Designing a Minibinder for a Ranunculales Glutaredoxin Domain

How does a small protein hold on to a surface where charged and greasy groups sit side by side? Arginines and lysines invite salt bridges, but water competes for them. Hydrophobic side chains reward burial, provided the shapes fit, and exposed loop backbone needs precisely placed hydrogen bonds. That is the problem at this site on a glutaredoxin domain-containing protein from Ranunculales.

Here is the target: MKCPPGGENSVVIYTTTLRGIRKTFEECNVVRSVIESHDIRVIERDISMDSGYREELRLLMGKKEVRLPLVFVKGRLIGGSDEVVKLEEEGKLDTLFVDIPNSVALFAVNQHNLILLTF

And here is our starting minibinder: NLTPQEETFPEVIGFLQISVDVVAAGVNDDLIRRLRRMLENADINNVTEEDLDLVERFFERFPDEFDAETAREVVAFLKEVLAQ

Predicted complex (target, then binder):
Amino acid sequence: MKCPPGGENSVVIYTTTLRGIRKTFEECNVVRSVIESHDIRVIERDISMDSGYREELRLLMGKKEVRLPLVFVKGRLIGGSDEVVKLEEEGKLDTLFVDIPNSVALFAVNQHNLILLTF
Amino acid sequence: NLTPQEETFPEVIGFLQISVDVVAAGVNDDLIRRLRRMLENADINNVTEEDLDLVERFFERFPDEFDAETAREVVAFLKEVLAQ
Repeated sequence: MKCPPGGENSVVIYTTTLRGIRKTFEECNVVRSVIESHDIRVIERDISMDSGYREELRLLMGKKEVRLPLVFVKGRLIGGSDEVVKLEEEGKLDTLFVDIPNSVALFAVNQHNLILLTF
Repeated sequence: NLTPQEETFPEVIGFLQISVDVVAAGVNDDLIRRLRRMLENADINNVTEEDLDLVERFFERFPDEFDAETAREVVAFLKEVLAQ
């Protein structure tokens, strides 16, 4: 199980929208922004919204505790925000994205803070 | 019907669980091990001063990882639960 389910022909990103984990939240926003600029099929899996994604990531990585964000391109782990930013600065992300279809699904992603917002 | 504290407690525990997994990834010292155990056994009716101390020390250990207002709100909530 080295490929995110359904991710063989897309970019899959694992993120959190918990703004209380500020550095991670900001890094997730950076990765999302960079990848959105390429107009390709992206599947975002927010591990704070669905425990199934948290378990899925644990199985993919072989460990429970992983830093976020994590980016998979056509089933291959690229890394986190530093790796994505470096590849973008070097102009290499387009090479990795070859043959990934265009997508508009990114525009449906909304963030909200789940912690301390409910009563 | 649940009280506001009863509705909020699982969300605070969930936040802390995710925070430990993400922020303390690869960290295996006494503080983090004790914090994980506390979070696995968390019960709104049995929050202790030790539990609060672990959470405070966790946020102090990683000050650049957290929104400061959020960290203060989590600590304040746990203090209110403890005072029950």

Every structure and binding effect we discuss comes from evaluating computer-built interfaces, and none is measured.

At the start, the binder's first helix lays F15, I18 and V22 against a nonpolar patch that includes target L18, I21, I47 and L68. Binder D21 pairs with target R54, and binder R36 with target E65. A binder loop, residues 64 to 67, hydrogen-bonds to the backbone of target residues 20 to 23. Each mutant changes the binder and is compared with the baseline, the best design up to that point.

1. We begin with E11N and D67A, and predicted affinity decreases sharply. Binder E11, in helix 1, has no lasting target contact, while loop residue D67 rests against target G20 and shares a backbone hydrogen bond with it. The mutant cannot be placed reliably. Alanine could still make that bond, so the aspartate may help shape the loop, though E11N could also be responsible.

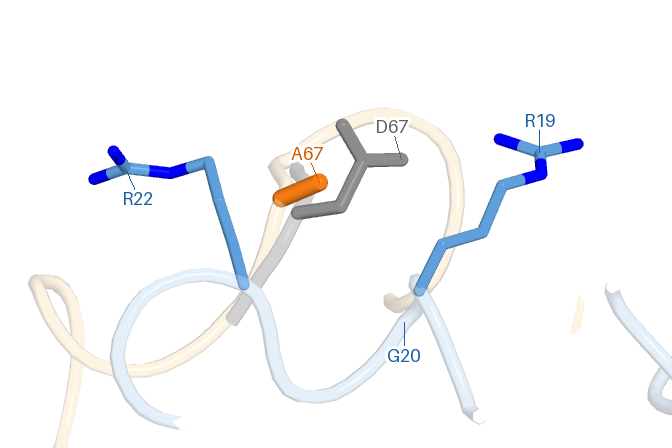
D67A, laid onto the baseline pose near target R19, G20 and R22, with the old side chain gray, the new one orange and target residues blue. Each close-up shows one of several predicted models, with close polar atoms joined by dashes; only those that persist from model to model count as bonds in the text.

2. With I18V and E73P, the modelled interface deteriorates badly. Binder I18 reaches from helix 1 to target L18, I47 and S48, whereas E73, in helix 4, makes no consistent contact. No convincing binding mode emerges. Valine trims a hydrophobic contact and proline tends to break helices, so either is a plausible cause.

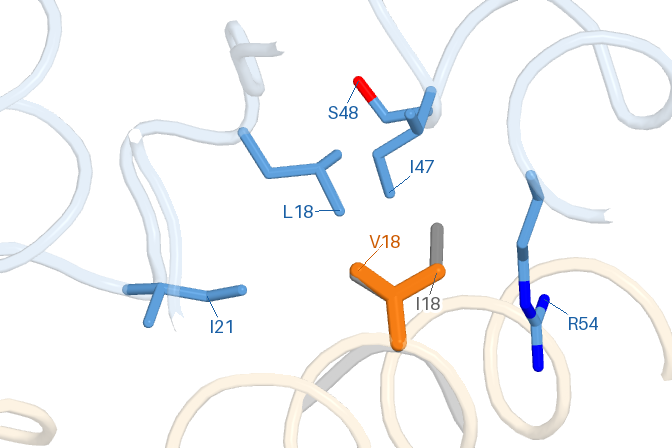
I18V among target L18, I21, I47, S48 and R54.

3. The mutant carrying D21E and T70I is a much poorer predicted binder. Binder D21, in helix 1, has a salt bridge to target R54 and a backbone hydrogen bond to V66, and binder T70, in helix 4, touches target G20. The new complex is too uncertain to read. Glutamate keeps the charge but carries it farther out, and isoleucine may crowd the glycine.

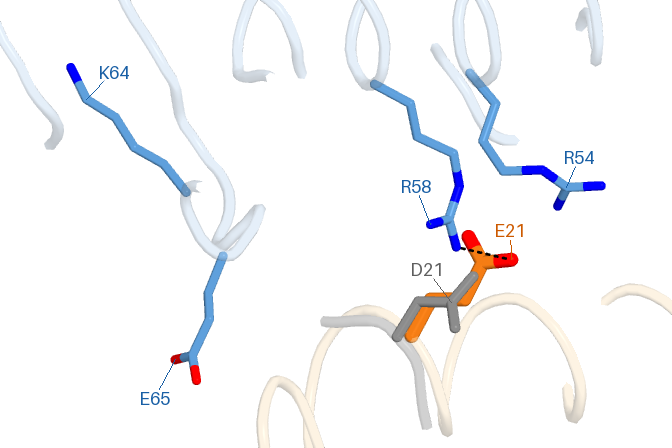
D21E with target R54, R58, K64 and E65.

4. Next come Q17M and D21F, for which predicted affinity falls steeply. Binder Q17, in helix 1, only grazes target R54, so the larger chemical change is at 21, where a rigid ring replaces that arginine's salt-bridge partner. The ring may fit badly, but without a dependable model we cannot tell.

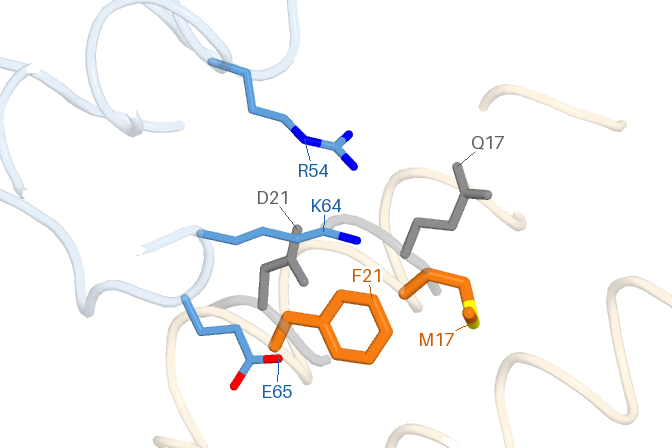
D21F and Q17M, laid onto the baseline pose beside target R54, K64 and E65.

5. R36Q together with E65L makes the modelled interface far worse. Binder R36, in helix 2, pairs with target E65. The binder's own E65 pairs with target R67 and hydrogen-bonds, backbone to backbone, with R22 and K23. The mutant finds no settled position, perhaps because both charges are removed at once.

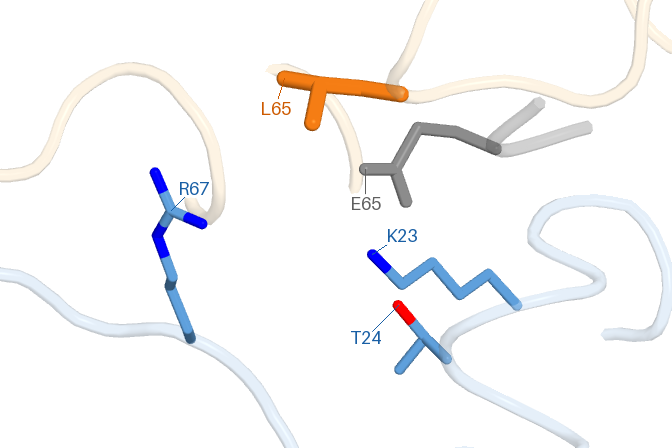
E65L near target K23, T24 and R67.

6. Now we try A25E and A68E, and the modelled interface improves. Binder A25, in the loop after helix 1, touches target E65 and V66. Glutamate instead lies along target K63, E65 and R67 and forms a salt bridge with K63. Binder D21 also loses its close approach to the like-charged target E65. Position 68, in helix 4, has no regular contact before or after, making E25 the likelier contributor, although it is not tested alone. Both mutations enter the baseline.

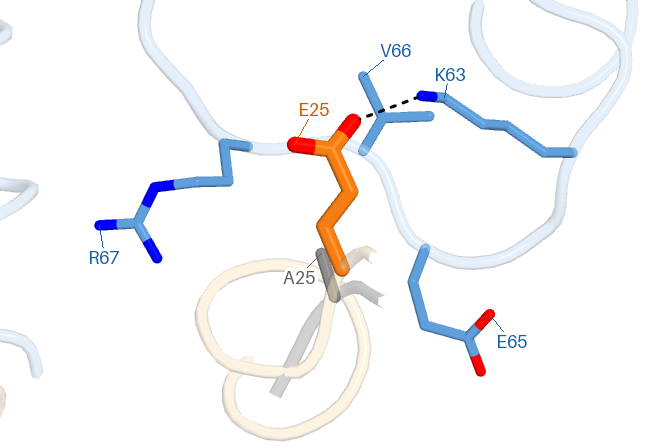
A25E with target K63, E65, V66 and R67.

7. Pairing D21E with D64S greatly decreases predicted affinity. In this baseline, binder D21 bridges to both target R54 and R58, while loop residue D64 just brushes target K23. The mutant has no trustworthy placement. Glutamate at 21 has now fared badly with different partners, suggesting that the right charge is not enough here.

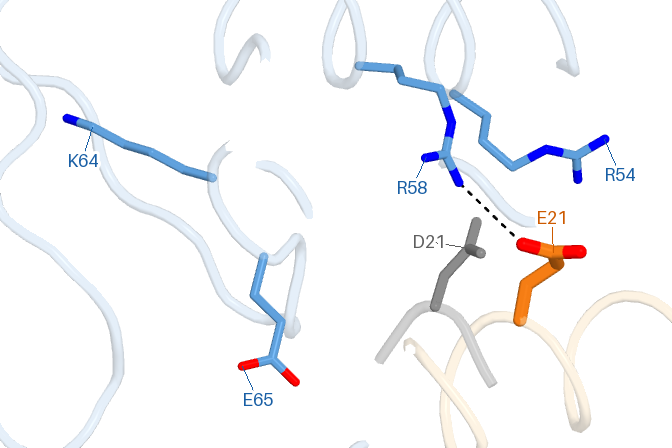
D21E beside target R54, R58, K64 and E65.

8. D21Y and D67H give a far poorer predicted binder. Tyrosine lies against target I47, R54, E65 and V66, but the aspartate's salt bridges are gone, as is the backbone hydrogen bond to V66. Histidine keeps the backbone bond to target G20 while shifting its packing to R22. A bulky ring at 21 may push the backbones apart, though the histidine could share the blame.

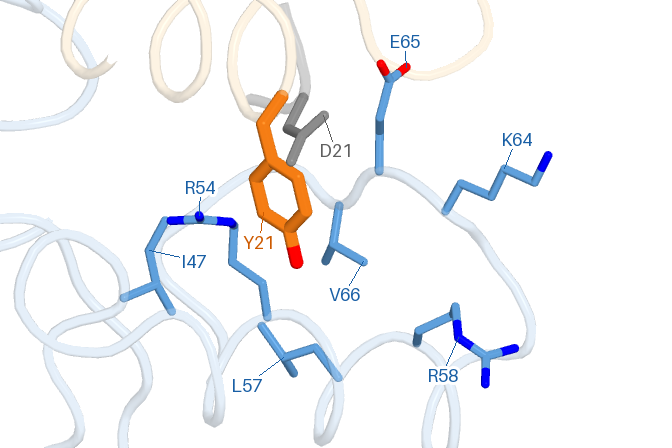
D21Y among target I47, R54, L57, R58, K64, E65 and V66.

9. Under E25K and E68D, the modelled interface deteriorates severely. Binder position 68 has no stable contact to lose, but E25 pairs with target K63 and lies against R67. Lysine would bring a positive charge to those basic residues. Repulsion is a reasonable guess, though the complex is too ill-defined to show it.

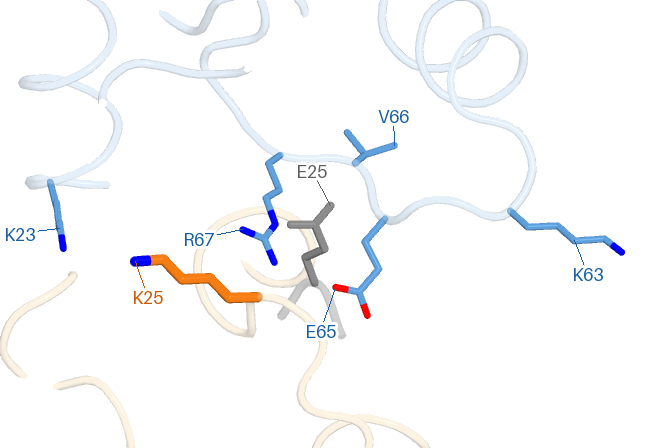
E25K with target K23, K63, E65, V66 and R67.

10. With R36Y and T70A, predicted affinity increases. Binder R36 pairs with target E65, but also sits near the positive R54 and R58. Tyrosine removes that like-charge encounter, rests against target K64 and E65, and hydrogen-bonds to E65. A neutral, polar ring seems to suit this mixture of charges. Meanwhile, A70 only skims target G20, binder I18 and V22 gain contact with target I21, and V22 leaves T24. We cannot divide the credit, and both mutations are carried forward.

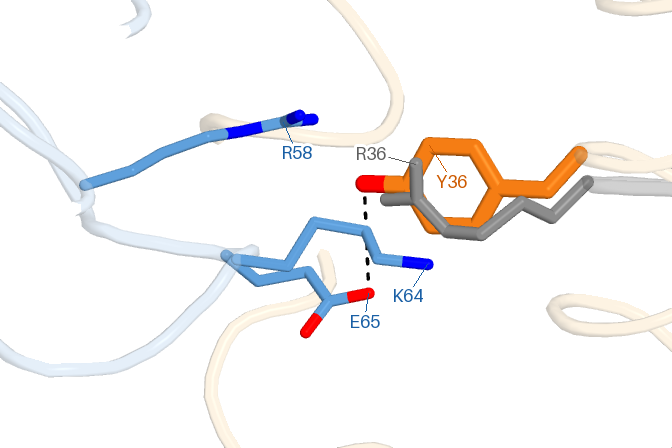
R36Y near target R58, K64 and E65.

11. The combination of I18T and V22L is a much weaker predicted binder. Both positions are in helix 1, where I18 meets target L18, I21, I47, S48 and R54, and V22 nestles against I21 and L68. No clear arrangement emerges for the mutant. Threonine adds polarity to a largely greasy contact, while leucine may be the wrong shape for valine's space.

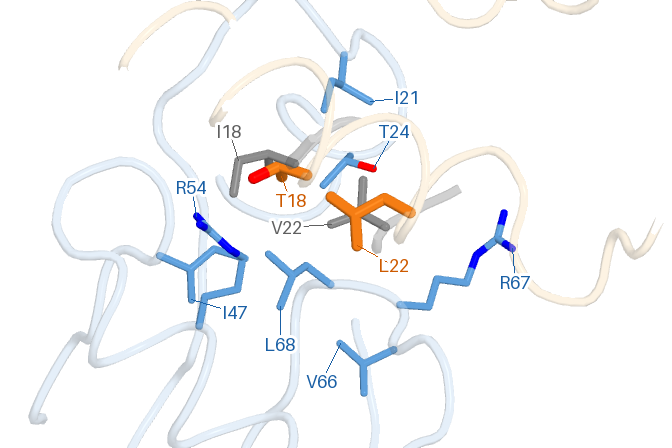
V22L and I18T among target I21, T24, I47, R54, V66, R67 and L68.

12. For Y36H and F66S, predicted affinity drops a long way. Binder Y36 supplies packing and the hydrogen bond to target E65, and loop residue F66 covers target I21. The mutant's position is unresolved. Histidine may not reach as far as tyrosine, and serine cannot replace the phenylalanine's hydrophobic surface.

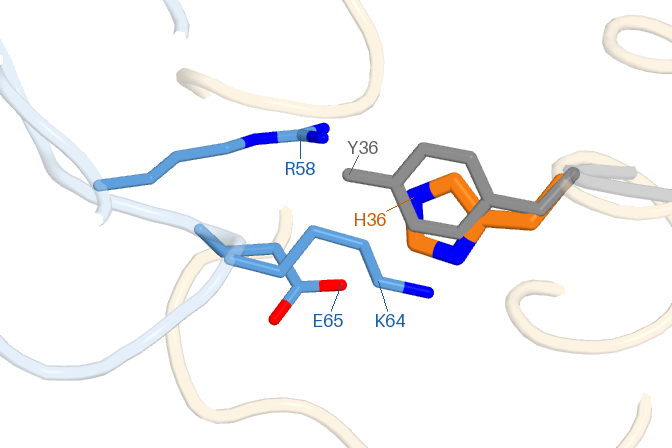
Y36H, laid onto the baseline pose near target R58, K64 and E65.

13. When we introduce F15L and V22Q, the modelled interface deteriorates greatly. Binder F15 spans target L18, G20 and I21, but leucine reaches only L18. Glutamine keeps valine's contacts, adds target T24 and R67, and hydrogen-bonds to the backbone of V66 and L68. Yet binder D21 loses its R58 salt bridge and its V66 backbone bond, and E25 loses touch with target E65. The new hydrogen bonds apparently do not repay the disruption around them.

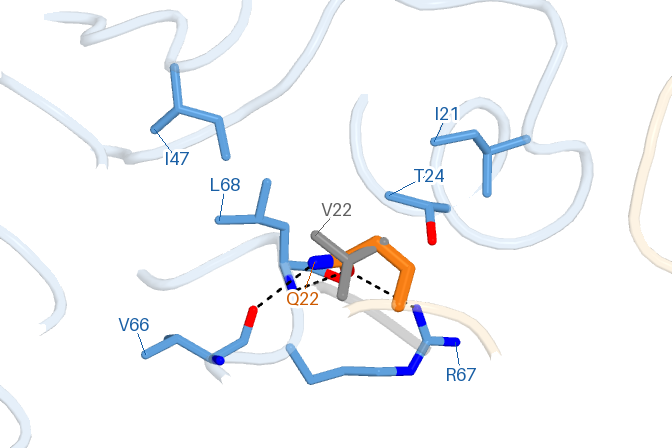
V22Q with target I21, T24, I47, V66, R67 and L68.

14. D21M and A71V yield a better predicted binder. Methionine gives up the salt bridges to target R54 and R58, but lies against both arginines, I47 and V66, and retains the V66 backbone hydrogen bond. Arginine has a hydrocarbon stem, and a flexible, unbranched side chain may settle along it more easily than a ring or a glutamate. Binder I18 loses contact with target I21. Position 71, in helix 4, has no persistent contact either way, though an indirect effect remains possible. Both mutations join the baseline.

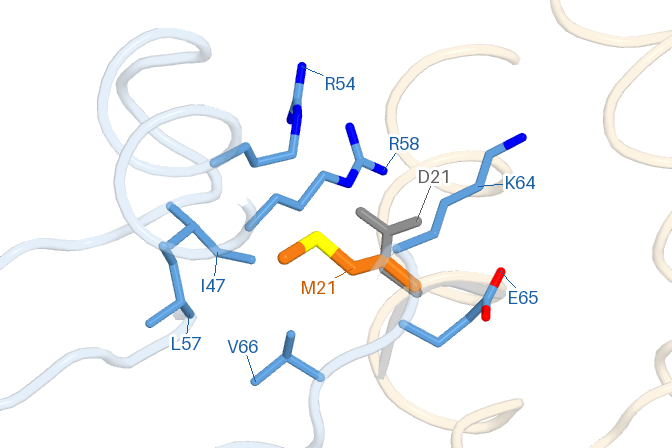
D21M among target I47, R54, L57, R58, K64, E65 and V66.

15. With E25I and F66M, the modelled interface suffers heavily. Isoleucine cannot make binder E25's salt bridge to target K63, and methionine replaces the flat ring that covers target I21. The mutant cannot be located with any certainty, so we do not know which change matters more.

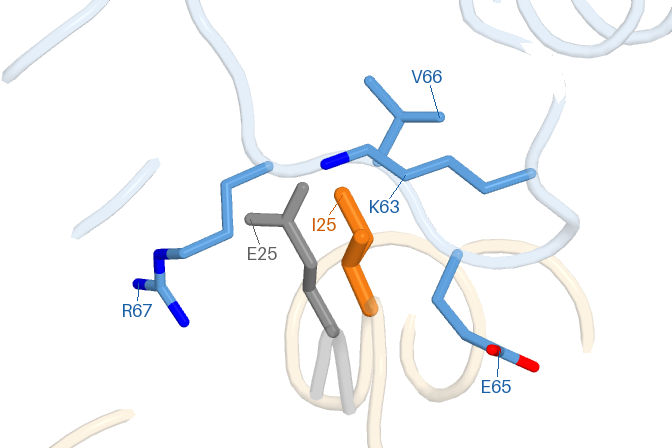
E25I, laid onto the baseline pose beside target K63, E65, V66 and R67.

16. Combining M21D with E25V decreases predicted affinity. Aspartate restores the salt bridges to target R54 and R58 and keeps the V66 backbone bond, but gives up methionine's packing. Valine touches target E65, V66 and R67 and loses K63. Binder E40 gains a salt bridge to target K64, while I18 leaves R54. The added charge pairs do not seem to make up for these losses.

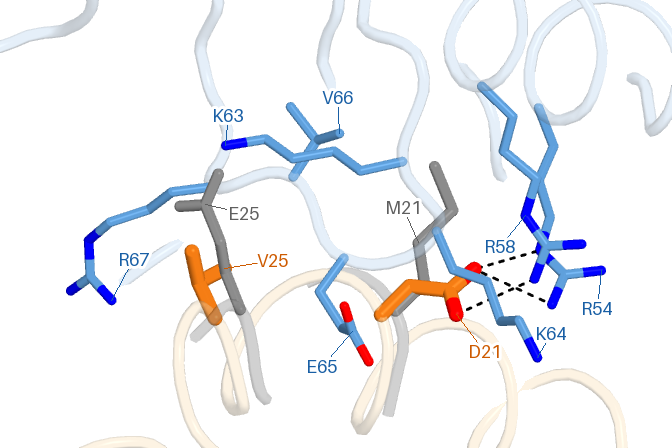
M21D and E25V with target R54, R58, K63, K64, E65, V66 and R67.

17. V22A plus E73T is a far poorer predicted binder. Binder V22 fits against target I21 and L68, whereas alanine makes only glancing contact with T24, V66 and R67. Threonine loses E73's faint touch on target F119, and binder I18 regains target I21. An underfilled hydrophobic space at 22 is the likeliest explanation.

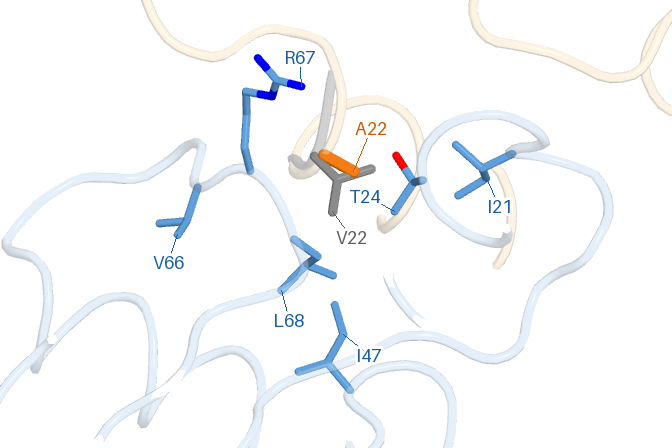
V22A among target I21, T24, I47, V66, R67 and L68.

18. With Q17N and A24P, the modelled interface deteriorates. Asparagine loses glutamine's marginal contact with target R54, and proline, like the alanine before it, just grazes target E65. The bigger change is next door, where binder E25 loses target E65 and K63, salt bridge included, although binder I18 picks up target I21. Proline may be redirecting the loop that presents the glutamate.

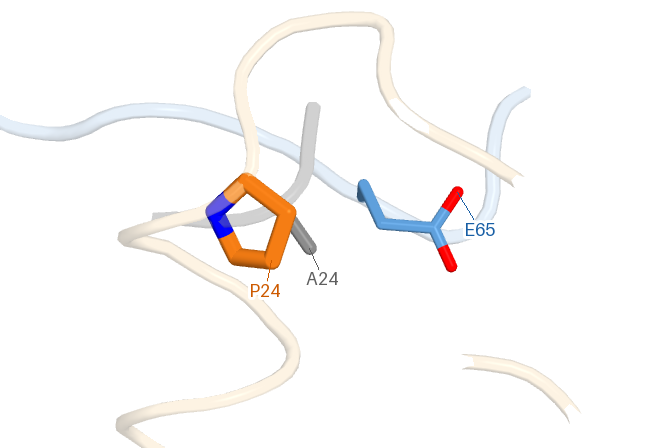
Q17N's companion mutation, A24P, beside target E65.

The best design overall is mutant 14, which carries D21M, A25E, R36Y, A68E, T70A and A71V. It is a far better predicted binder than the start, and its interface is modelled with confidence.

Its sequence is: NLTPQEETFPEVIGFLQISVMVVAEGVNDDLIRRLYRMLENADINNVTEEDLDLVERFFERFPDEFDEEAVREVVAFLKEVLAQ

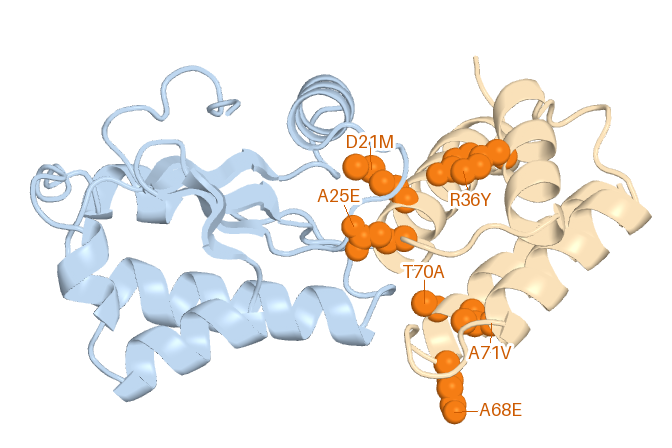
The whole final complex, with the target pale blue, the binder pale orange and side chains that differ from the start as orange spheres.

So what does this target want? Our mutations come in pairs, so each preference is an inference. The predictions favor a closely fitted hydrophobic face on binder helix 1: an aromatic F15 over target G20 and I21, I18 against target L18, S48 and R54, and a compact V22 against target I21 and L68. Binder F66 also covers target I21, while V12, F15 and V74 meet target F119. At position 21, they favor flexible methionine along target I47, R54, R58 and V66.

Around that core, the predictions favor an acid at binder 25 for target K63 and a neutral tyrosine at 36 for target K64 and E65. The final model also retains binder E65's salt bridge to target R67, and hydrogen bonds from the backbone of binder 21, 23, 65 and 67 to target V66, R67, R22 and K23, and G20, respectively.

The predictions argue against rings or glutamate at 21, resizing V22, shrinking or adding polarity to the other core residues, basic or greasy side chains at 25, and proline just before it. Above all, they caution against answering every target charge with its opposite, since packing along a charged side chain can serve better.